Side-chain replacements in a minibinder against a hemerythrin-like domain

The target is a hemerythrin-like domain-containing protein from Planotetraspora thailandica. Its largely helical site mixes greasy side chains with histidines and glutamates, so a 77-residue binder has to cover nonpolar surface without stranding polar groups that would otherwise face water. All structures and effects here are computed from predicted complexes, and none is measured.

Target sequence: MDVVRGVGESDVNRAGQVADHIEFISGVLHGHHAAEDALLWPKLLDRGSDDVAAVVHVMEGQHEAIDEANQGIKKELDPWCGTAAVRHRDGLAGALERLNSALVEHTALEEERILPLAEKYSPRVYASYAKRLYGTPTPPRSTV

Starting binder: MRLRAERPNGSVVAELSDDGRSVEITVRIDGDVYVREIPADLFAFFAEFFGDKKLSFVQFLFLAQYGFAEFVRSRRR

A model of the two together, with the target as the first chain:
Amino acid sequence: MDVVRGVGESDVNRAGQVADHIEFISGVLHGHHAAEDALLWPKLLDRGSDDVAAVVHVMEGQHEAIDEANQGIKKELDPWCGTAAVRHRDGLAGALERLNSALVEHTALEEERILPLAEKYSPRVYASYAKRLYGTPTPPRSTV
Amino acid sequence: MRLRAERPNGSVVAELSDDGRSVEITVRIDGDVYVREIPADLFAFFAEFFGDKKLSFVQFLFLAQYGFAEFVRSRRR
């Protein structure tokens, strides 16, 4: 993770900026997975076959792996943010590389298997999911 | 300067501002439109984290979620 390894040992301001970004990633991942668990998985399981159940089960396992990677990040992030110490920077960079690998695999499977299923079962499933993730739509008539 | 991913039921477009300081992300899902700006350095961080040259639709949705959540959730940290 080049952006983290590029932070100089005494550059506490830059370490703080990068740490804020990383904490937001962790929070967004949690919200993303919670929305899938609450809204998307139940709809797909209700309408799908055994193949759908198998894919959802794999996705749930990937959520657990991502949670574990997030724990490794937290272990290094807190001490790094106050000190900009190289050992914590390098440990954090390694933990982020593990998270990145897990997320790339996870999002690729979502793209390949989950998105076609969501599209098949209706825009209403997507609309509920979008409201959970993005909030209120931008009004089309008053802003155009 | 402009990145996009499209699906039958939606699209995501990210466009760099003229001054290069922000990225506007537009998500279209089933006729609804969601628009948010995020700082360009934050977008670059996420793009480097998830992708080389192109982001998939799911990766764009994740980036869009981060941008939409930042203002609402930034005060909780």

Every replacement is in the binder and is made on the running best, initially the starting design.

Candidate 1. Val35Met/Leu61Ile/Tyr66Pro — predicted call: no difference. Met35 loses valine's backbone hydrogen bond to target Thr138, while Ile61 preserves one to target Tyr134. Position 66, in the binder's second helix, trades target Phe24 and Val28 for Leu133 and Tyr134. Gains and losses may cancel, and the starting design stays.

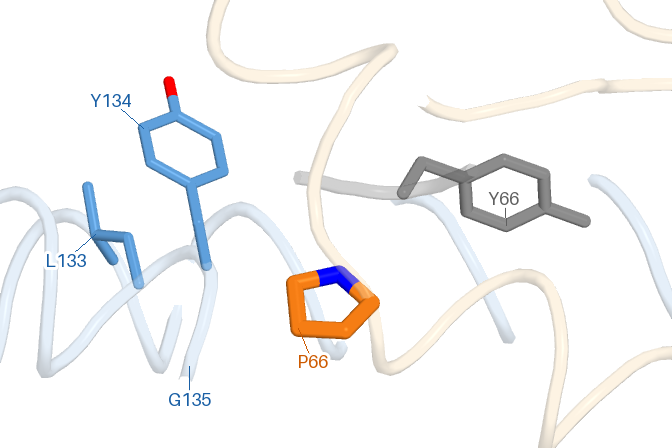
Tyr66Pro near target Leu133, Tyr134 and Gly135, with the old side chain gray (overlaid on the new pose), the new one orange and target residues blue. These views use one predicted model apiece and draw its polar contacts as dashes; some don't hold up in repeat predictions, and the text doesn't count them.

Candidate 2. Leu42His/Phe62Tyr/Gln65His is worth a look, because it improves predicted binding. In the second helix, Tyr62 adds a hydrogen bond to target His33 and reaches His32 and Thr107, plausibly because a hydroxyl-tipped ring suits this partly polar patch. His65 retains glutamine's hydrogen bond to target His32, and His42 meets target His21 as leucine did. The three share the credit and enter the running best.

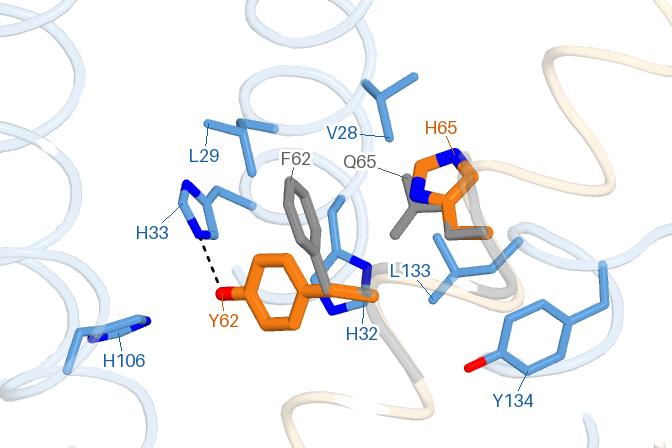
Gln65His and Phe62Tyr among target Val28, Leu29, His32, His33 and Leu133.

Candidate 3. So, the His42Leu/Phe68Ile/Glu70His variant versus the running best: the variant is predicted to bind more weakly. Phe68 spans target Leu133, Tyr134 and Gly135, whereas the smaller isoleucine reaches only Tyr134. His70 largely withdraws from target Phe24, and position 42 stays against target His21. Thinner coverage may explain the decline, and the set is dropped.

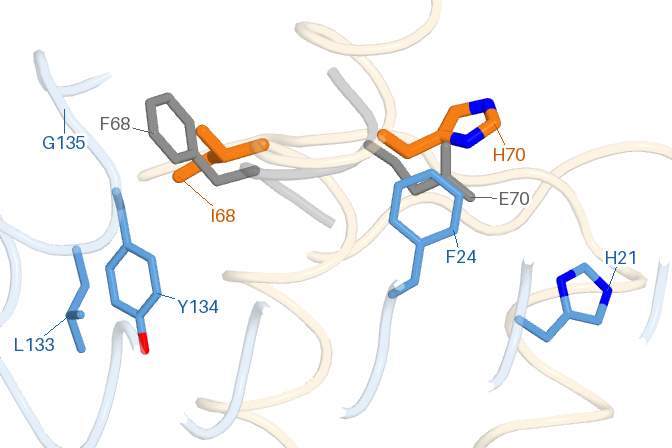
Phe68Ile and Glu70His with target Phe24, Leu133, Tyr134 and Gly135.

Candidate 4. According to the prediction, Asp30Glu/Tyr34Gln/Tyr62Leu makes the binder worse at holding the target. Tyr34, on the fourth strand, covers target Ala130, Tyr134, Thr136 and Pro137, but glutamine keeps only Tyr134. Leu62 cannot make the hydrogen bond to target His33, while loop position 30 still meets target Ala127. Removing two broad rings is the likely cost, and nothing is kept.

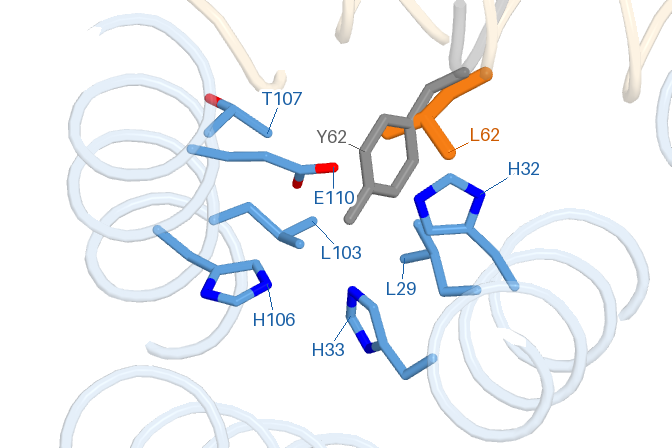
Tyr62Leu facing target Leu29, His32, His33 and Thr107.

Candidate 5. Versus the running best, Val27Leu/Asp30Glu/Phe68Tyr is predicted to bind better. On the third strand, Leu27 rests against target Tyr134, which valine only grazes. Glu30 extends to target Pro123, and Tyr68 adds a hydrogen bond to the backbone of target Gly135. Each side chain is a little longer, which may close gaps around this part of the site. All three are carried forward.

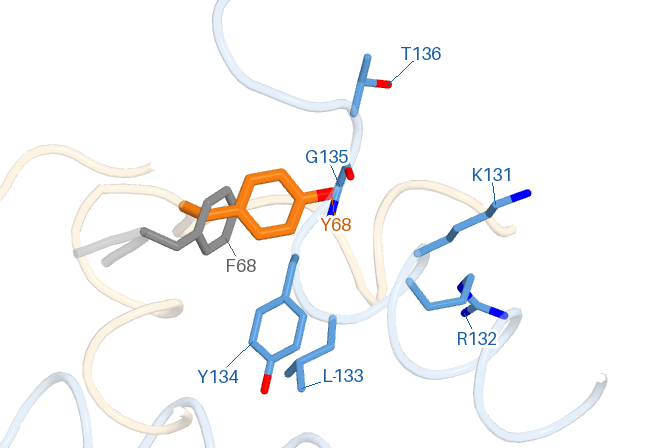
Phe68Tyr beside target Leu133, Tyr134 and Gly135, with the old binder overlaid on the new pose.

Candidate 6. So here's the deal with the Ile29Leu variant: its predicted binding is about the same. This third-strand position keeps target Tyr126 but lets go of Ala130 and Tyr134, suggesting that those two contacts add little here. Isoleucine stays.

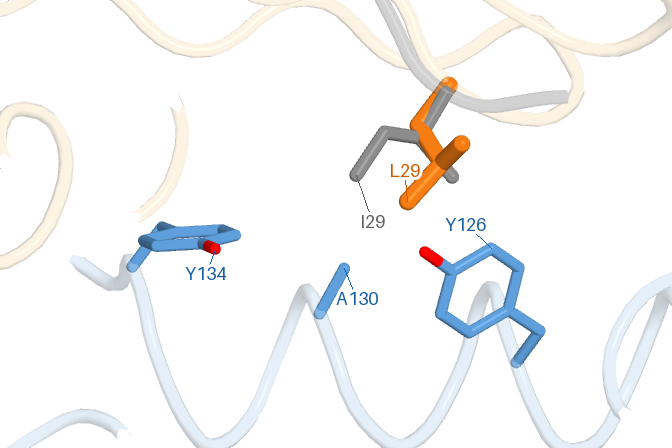
Ile29Leu with target Tyr126, Ala130 and Tyr134.

Candidate 7. Arg7Leu/His42Ser/Glu48Lys — predicted call: far worse. Leu7, on the first strand, forfeits arginine's salt bridges to target Glu111 and Glu119 and its contact with Leu115. In the first helix, Ser42 keeps target Phe24 but loses Asp20 and the hydrogen bond to His21, while Lys48 gives up only a marginal contact. Two separate patches lose polar partners together, a plausible reason for so large a fall. The set is discarded.

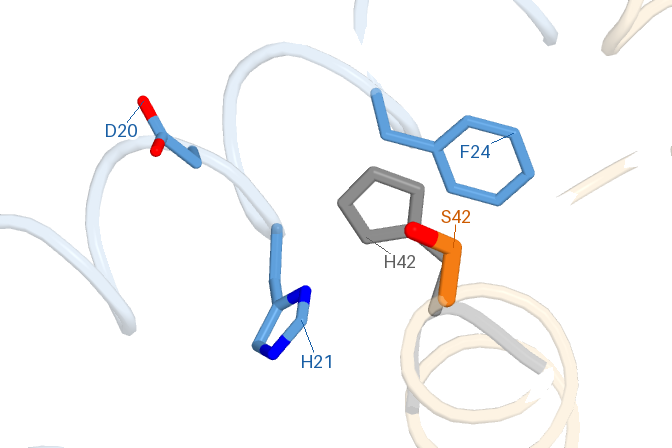
His42Ser opposite target Asp20, His21 and Phe24.

Candidate 8. Phe45Gly is worth a look, because it severely impairs predicted binding. The ring projects from the first helix against target Val3, His21, Ile22 and Ile25, whereas glycine just brushes Ile25. This lone replacement probably leaves a cavity and may also loosen the helix. Phe45 stays.

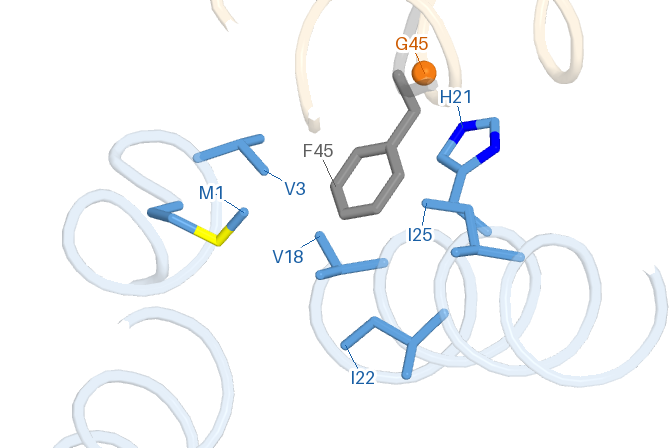
Phe45Gly amid target Val3, His21, Ile22 and Ile25.

Candidate 9. So, the Ser56Phe/Tyr62Leu/Val72Pro variant versus the running best: its predicted binding is far weaker. The binder shifts, and position 62 loses its whole patch, including the hydrogen bond to target His33. Neither Phe56 nor Pro72 holds the target steadily. Proline may distort the second helix, so the tyrosine's removal cannot take all the blame. None is kept.

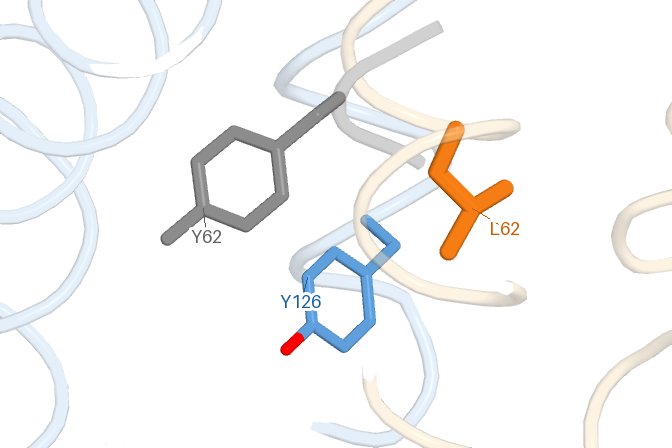
Tyr62Leu near target Tyr126, with the old binder overlaid on the new pose.

Candidate 10. According to the prediction, Gly10Asn makes the binder better at holding the target. Glycine on the second strand has no stable partner, but asparagine hydrogen-bonds to target Glu119, and binder His65 gains a bond to target Tyr134. An amide donor beside a carboxylate is a likely source of the gain, which belongs to this replacement alone. Asn10 joins the running best.

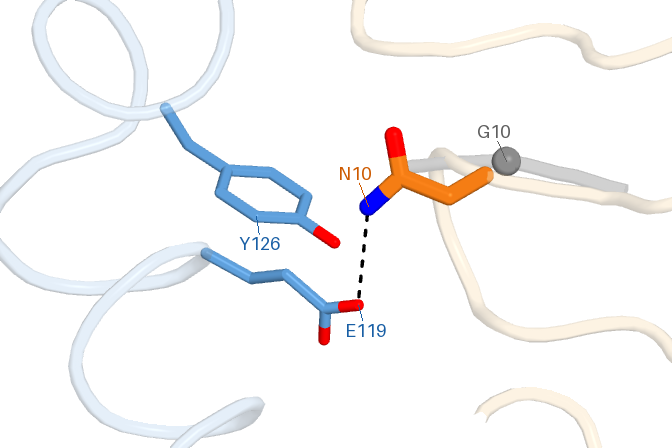
Gly10Asn with target Glu119 and Tyr126.

Candidate 11. Versus the running best, Phe71Ser is predicted to bind worse. The second-helix ring lies against Pro139 and Pro140 in the target's tail, and serine makes no lasting contact. Lost nonpolar cover is a reasonable explanation, although contacts also rearrange elsewhere. Phe71 is retained.

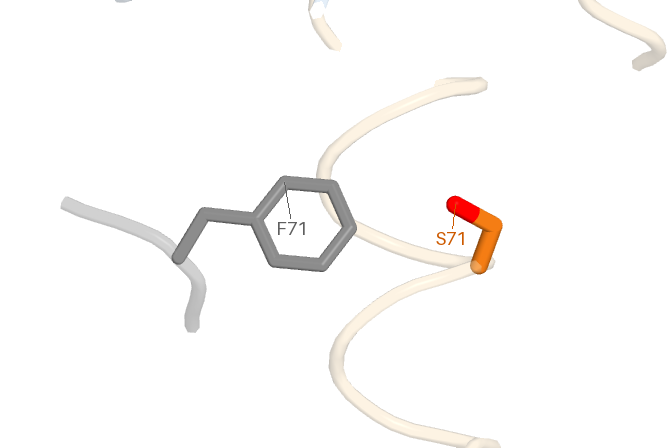
Phe71Ser, with the old binder overlaid on the new pose and no target residue near enough to draw.

Candidate 12. So here's the deal with the Glu48Lys/Phe50Leu/Tyr68Phe variant: it is expected to bind about the same. Lys48 settles against target Val3, and Leu50 keeps target Leu103 while losing Val104. Position 68 is only loosely engaged with either ring, so its hydroxyl seems dispensable in this model. The running best is unchanged.

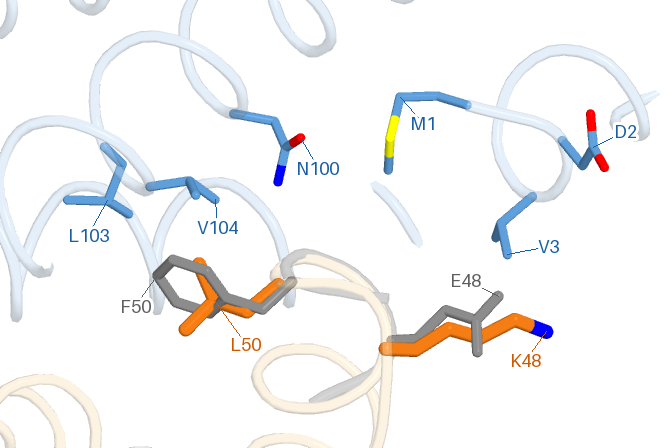
Phe50Leu and Glu48Lys near target Asp2, Val3, Leu103 and Val104.

Candidate 13. Arg7Thr/Asp41Glu/Phe49Leu/Tyr66Phe — predicted call: better. The pose shifts, and Phe66 lies against target Ile25, Val28 and Leu29, a greasy patch that should suit a ring without a hydroxyl. Glu41, in the first helix, forms a salt bridge with target Arg14, and binder Glu30 gains hydrogen bonds to the backbone of target Val125 and Tyr126. Meanwhile Leu49 covers less than phenylalanine, and Thr7 keeps target Leu115 but loses both salt bridges, so those are dispensable in this combination. All four are carried forward, with none isolated as the cause.

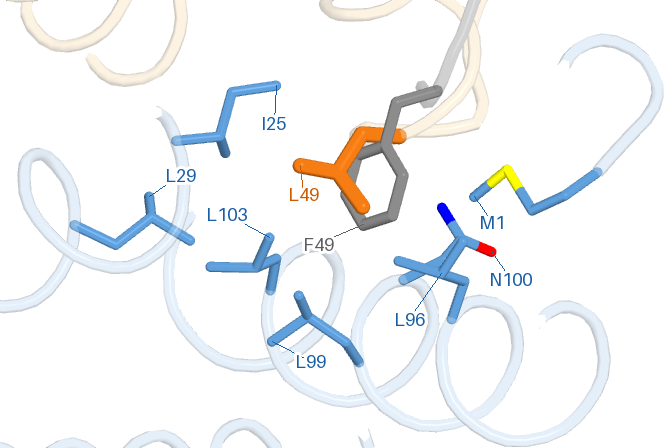
Phe49Leu among target Met1, Leu99, Asn100 and Leu103.

Candidate 14. Val33Thr/Phe46Leu/Phe50Leu/Ala69Glu is worth a look, because it impairs predicted binding. Thr33 preserves the backbone pairing with target Thr138, and Leu46 picks up target Ile25, but Leu50 only skims the target's Leu103 and Thr107, where phenylalanine sits firmly. Glu69 brings a charge against target Phe24 and Val28. The looser fit or the unpaired charge could be responsible, and the set is dropped.

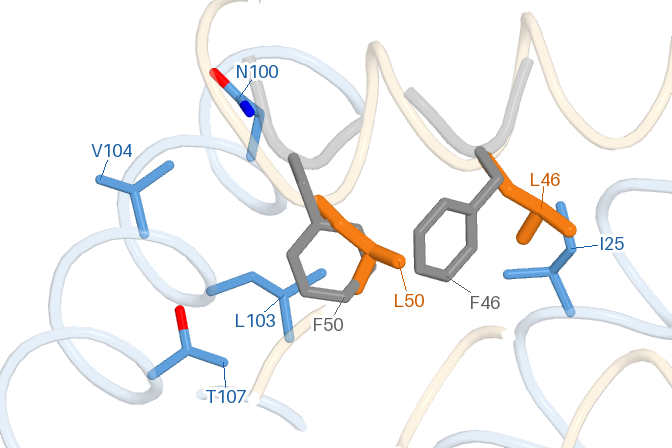
Phe50Leu and Phe46Leu with target Ile25, Leu103 and Thr107.

Candidate 15. So, the Asn10Phe/Glu30Asn/Arg77Asp variant versus the running best: the variant is modelled as binding more weakly. Glu30 hydrogen-bonds to the target backbone from Arg124 to Ala127, whereas the shorter, neutral asparagine bonds only to target Ser122. Phe10 touches target Glu119 and Tyr126 but cannot replace the amide's hydrogen bond, and position 77 remains unengaged. The lost polar bonds probably outweigh the added surface, and none is kept.

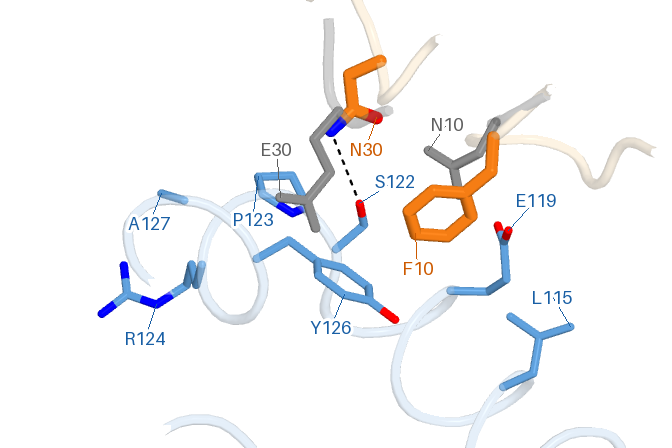
Glu30Asn and Asn10Phe near target Glu119, Ser122, Arg124, Tyr126 and Ala127.

Candidate 16. According to the prediction, Asn9Ser/Ala69Glu/Ser74Arg makes the binder worse at holding the target. Loop position 9 switches its hydrogen bond from target Glu119 to Ser122, and position 74 has no steady partner either way. Glu69 again meets target Phe24 and Val28, which makes a carboxylate on nonpolar surface suspect, though it is never tested alone. The running best stands.

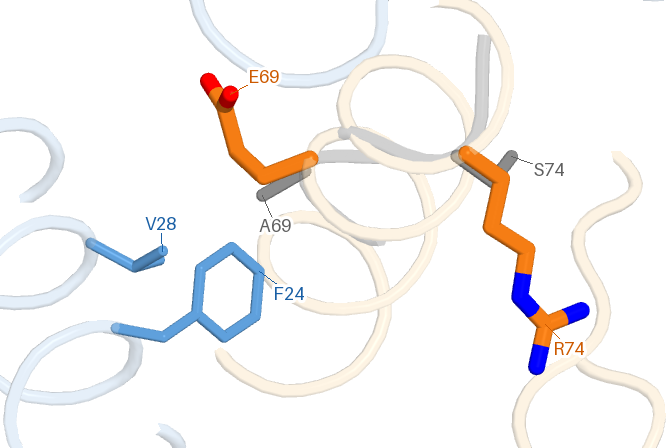
Ala69Glu and Ser74Arg with target Phe24 and Val28.

Candidate 17. Versus the running best, Phe60Ile/Phe66Tyr/Phe71Glu is predicted to bind far worse. Tyr66 leaves target Ile25 and Leu29 for Phe24, and binder Glu30 loses its bonds to the backbone of target Val125 and Tyr126. Neither Phe60 nor Phe71 steadily touches the target in the running best, so replacing them may unsettle the binder itself, which these contacts cannot show. All three are discarded.

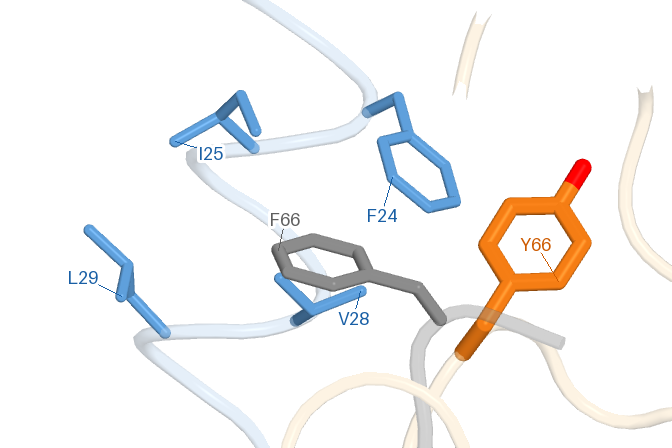
Phe66Tyr against target Phe24, Ile25, Val28 and Leu29.

Candidate 18. So here's the deal with the Asn9Ser/Asp52Gly/Phe66Tyr variant: its predicted binding is worse. Ser9 keeps the bond to target Glu119, and loop position 52 stays clear of the target. Tyr66 again loses target Leu29, now leaning toward His21 and Phe24, and the same Glu30 bonds disappear. The repeat suggests that the hydroxyl disfavors the shifted pose, though other replacements accompany it both times. None is adopted.

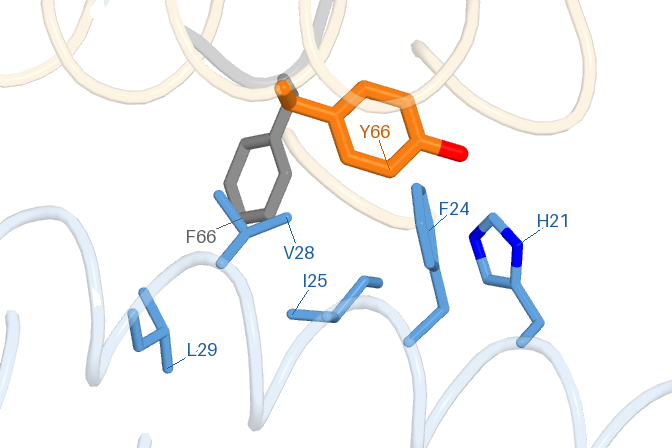
Phe66Tyr with target His21, Phe24, Ile25, Val28 and Leu29.

The overall best is candidate 13, which also carries the replacements from candidates 2, 5 and 10. It is predicted to bind far better than the start, with a confidently modelled interface.

Final binder: MRLRAETPNNSVVAELSDDGRSVEITLRIEGDVYVREIPAEHFAFFAELFGDKKLSFVQFLYLAHFGYAEFVRSRRR

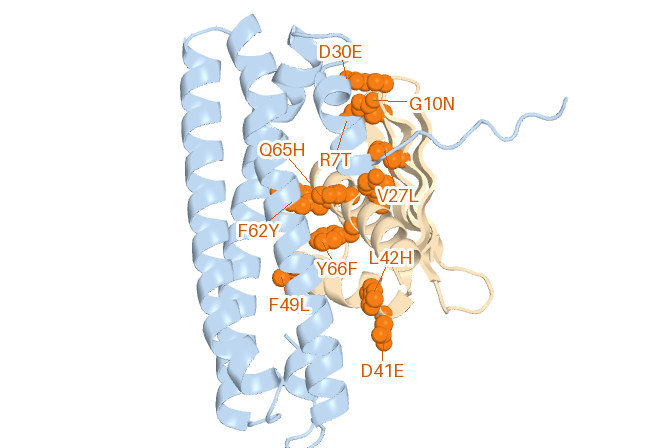
The final complex, with the target pale blue, the binder pale orange and side chains that differ from the start shown as orange spheres.

Against this target, the predictions favor nonpolar bulk on the helical face, with polar groups placed where they find partners. Single replacements give the firmest evidence: binder position 45 wants a large ring against target Val3, Ile22 and Ile25, and position 10 gains from an amide beside target Glu119. Phe71 also beats serine, although it has no steady target contact in the final pose. Grouped replacements point to Tyr62 and His65 at the target's His32 and His33, Phe66 on its Ile25, Val28 and Leu29, and rings at 34 and 68 around its Tyr134. They also favor His42 at target His21, Glu30 along the target backbone from Arg124 to Ala127, and Glu41 opposite target Arg14. The predictions argue against shrinking the rings at 34, 45 and 62 and, more tentatively, against a charge at 69, a hydroxyl at 66 in the final pose, or proline at 72.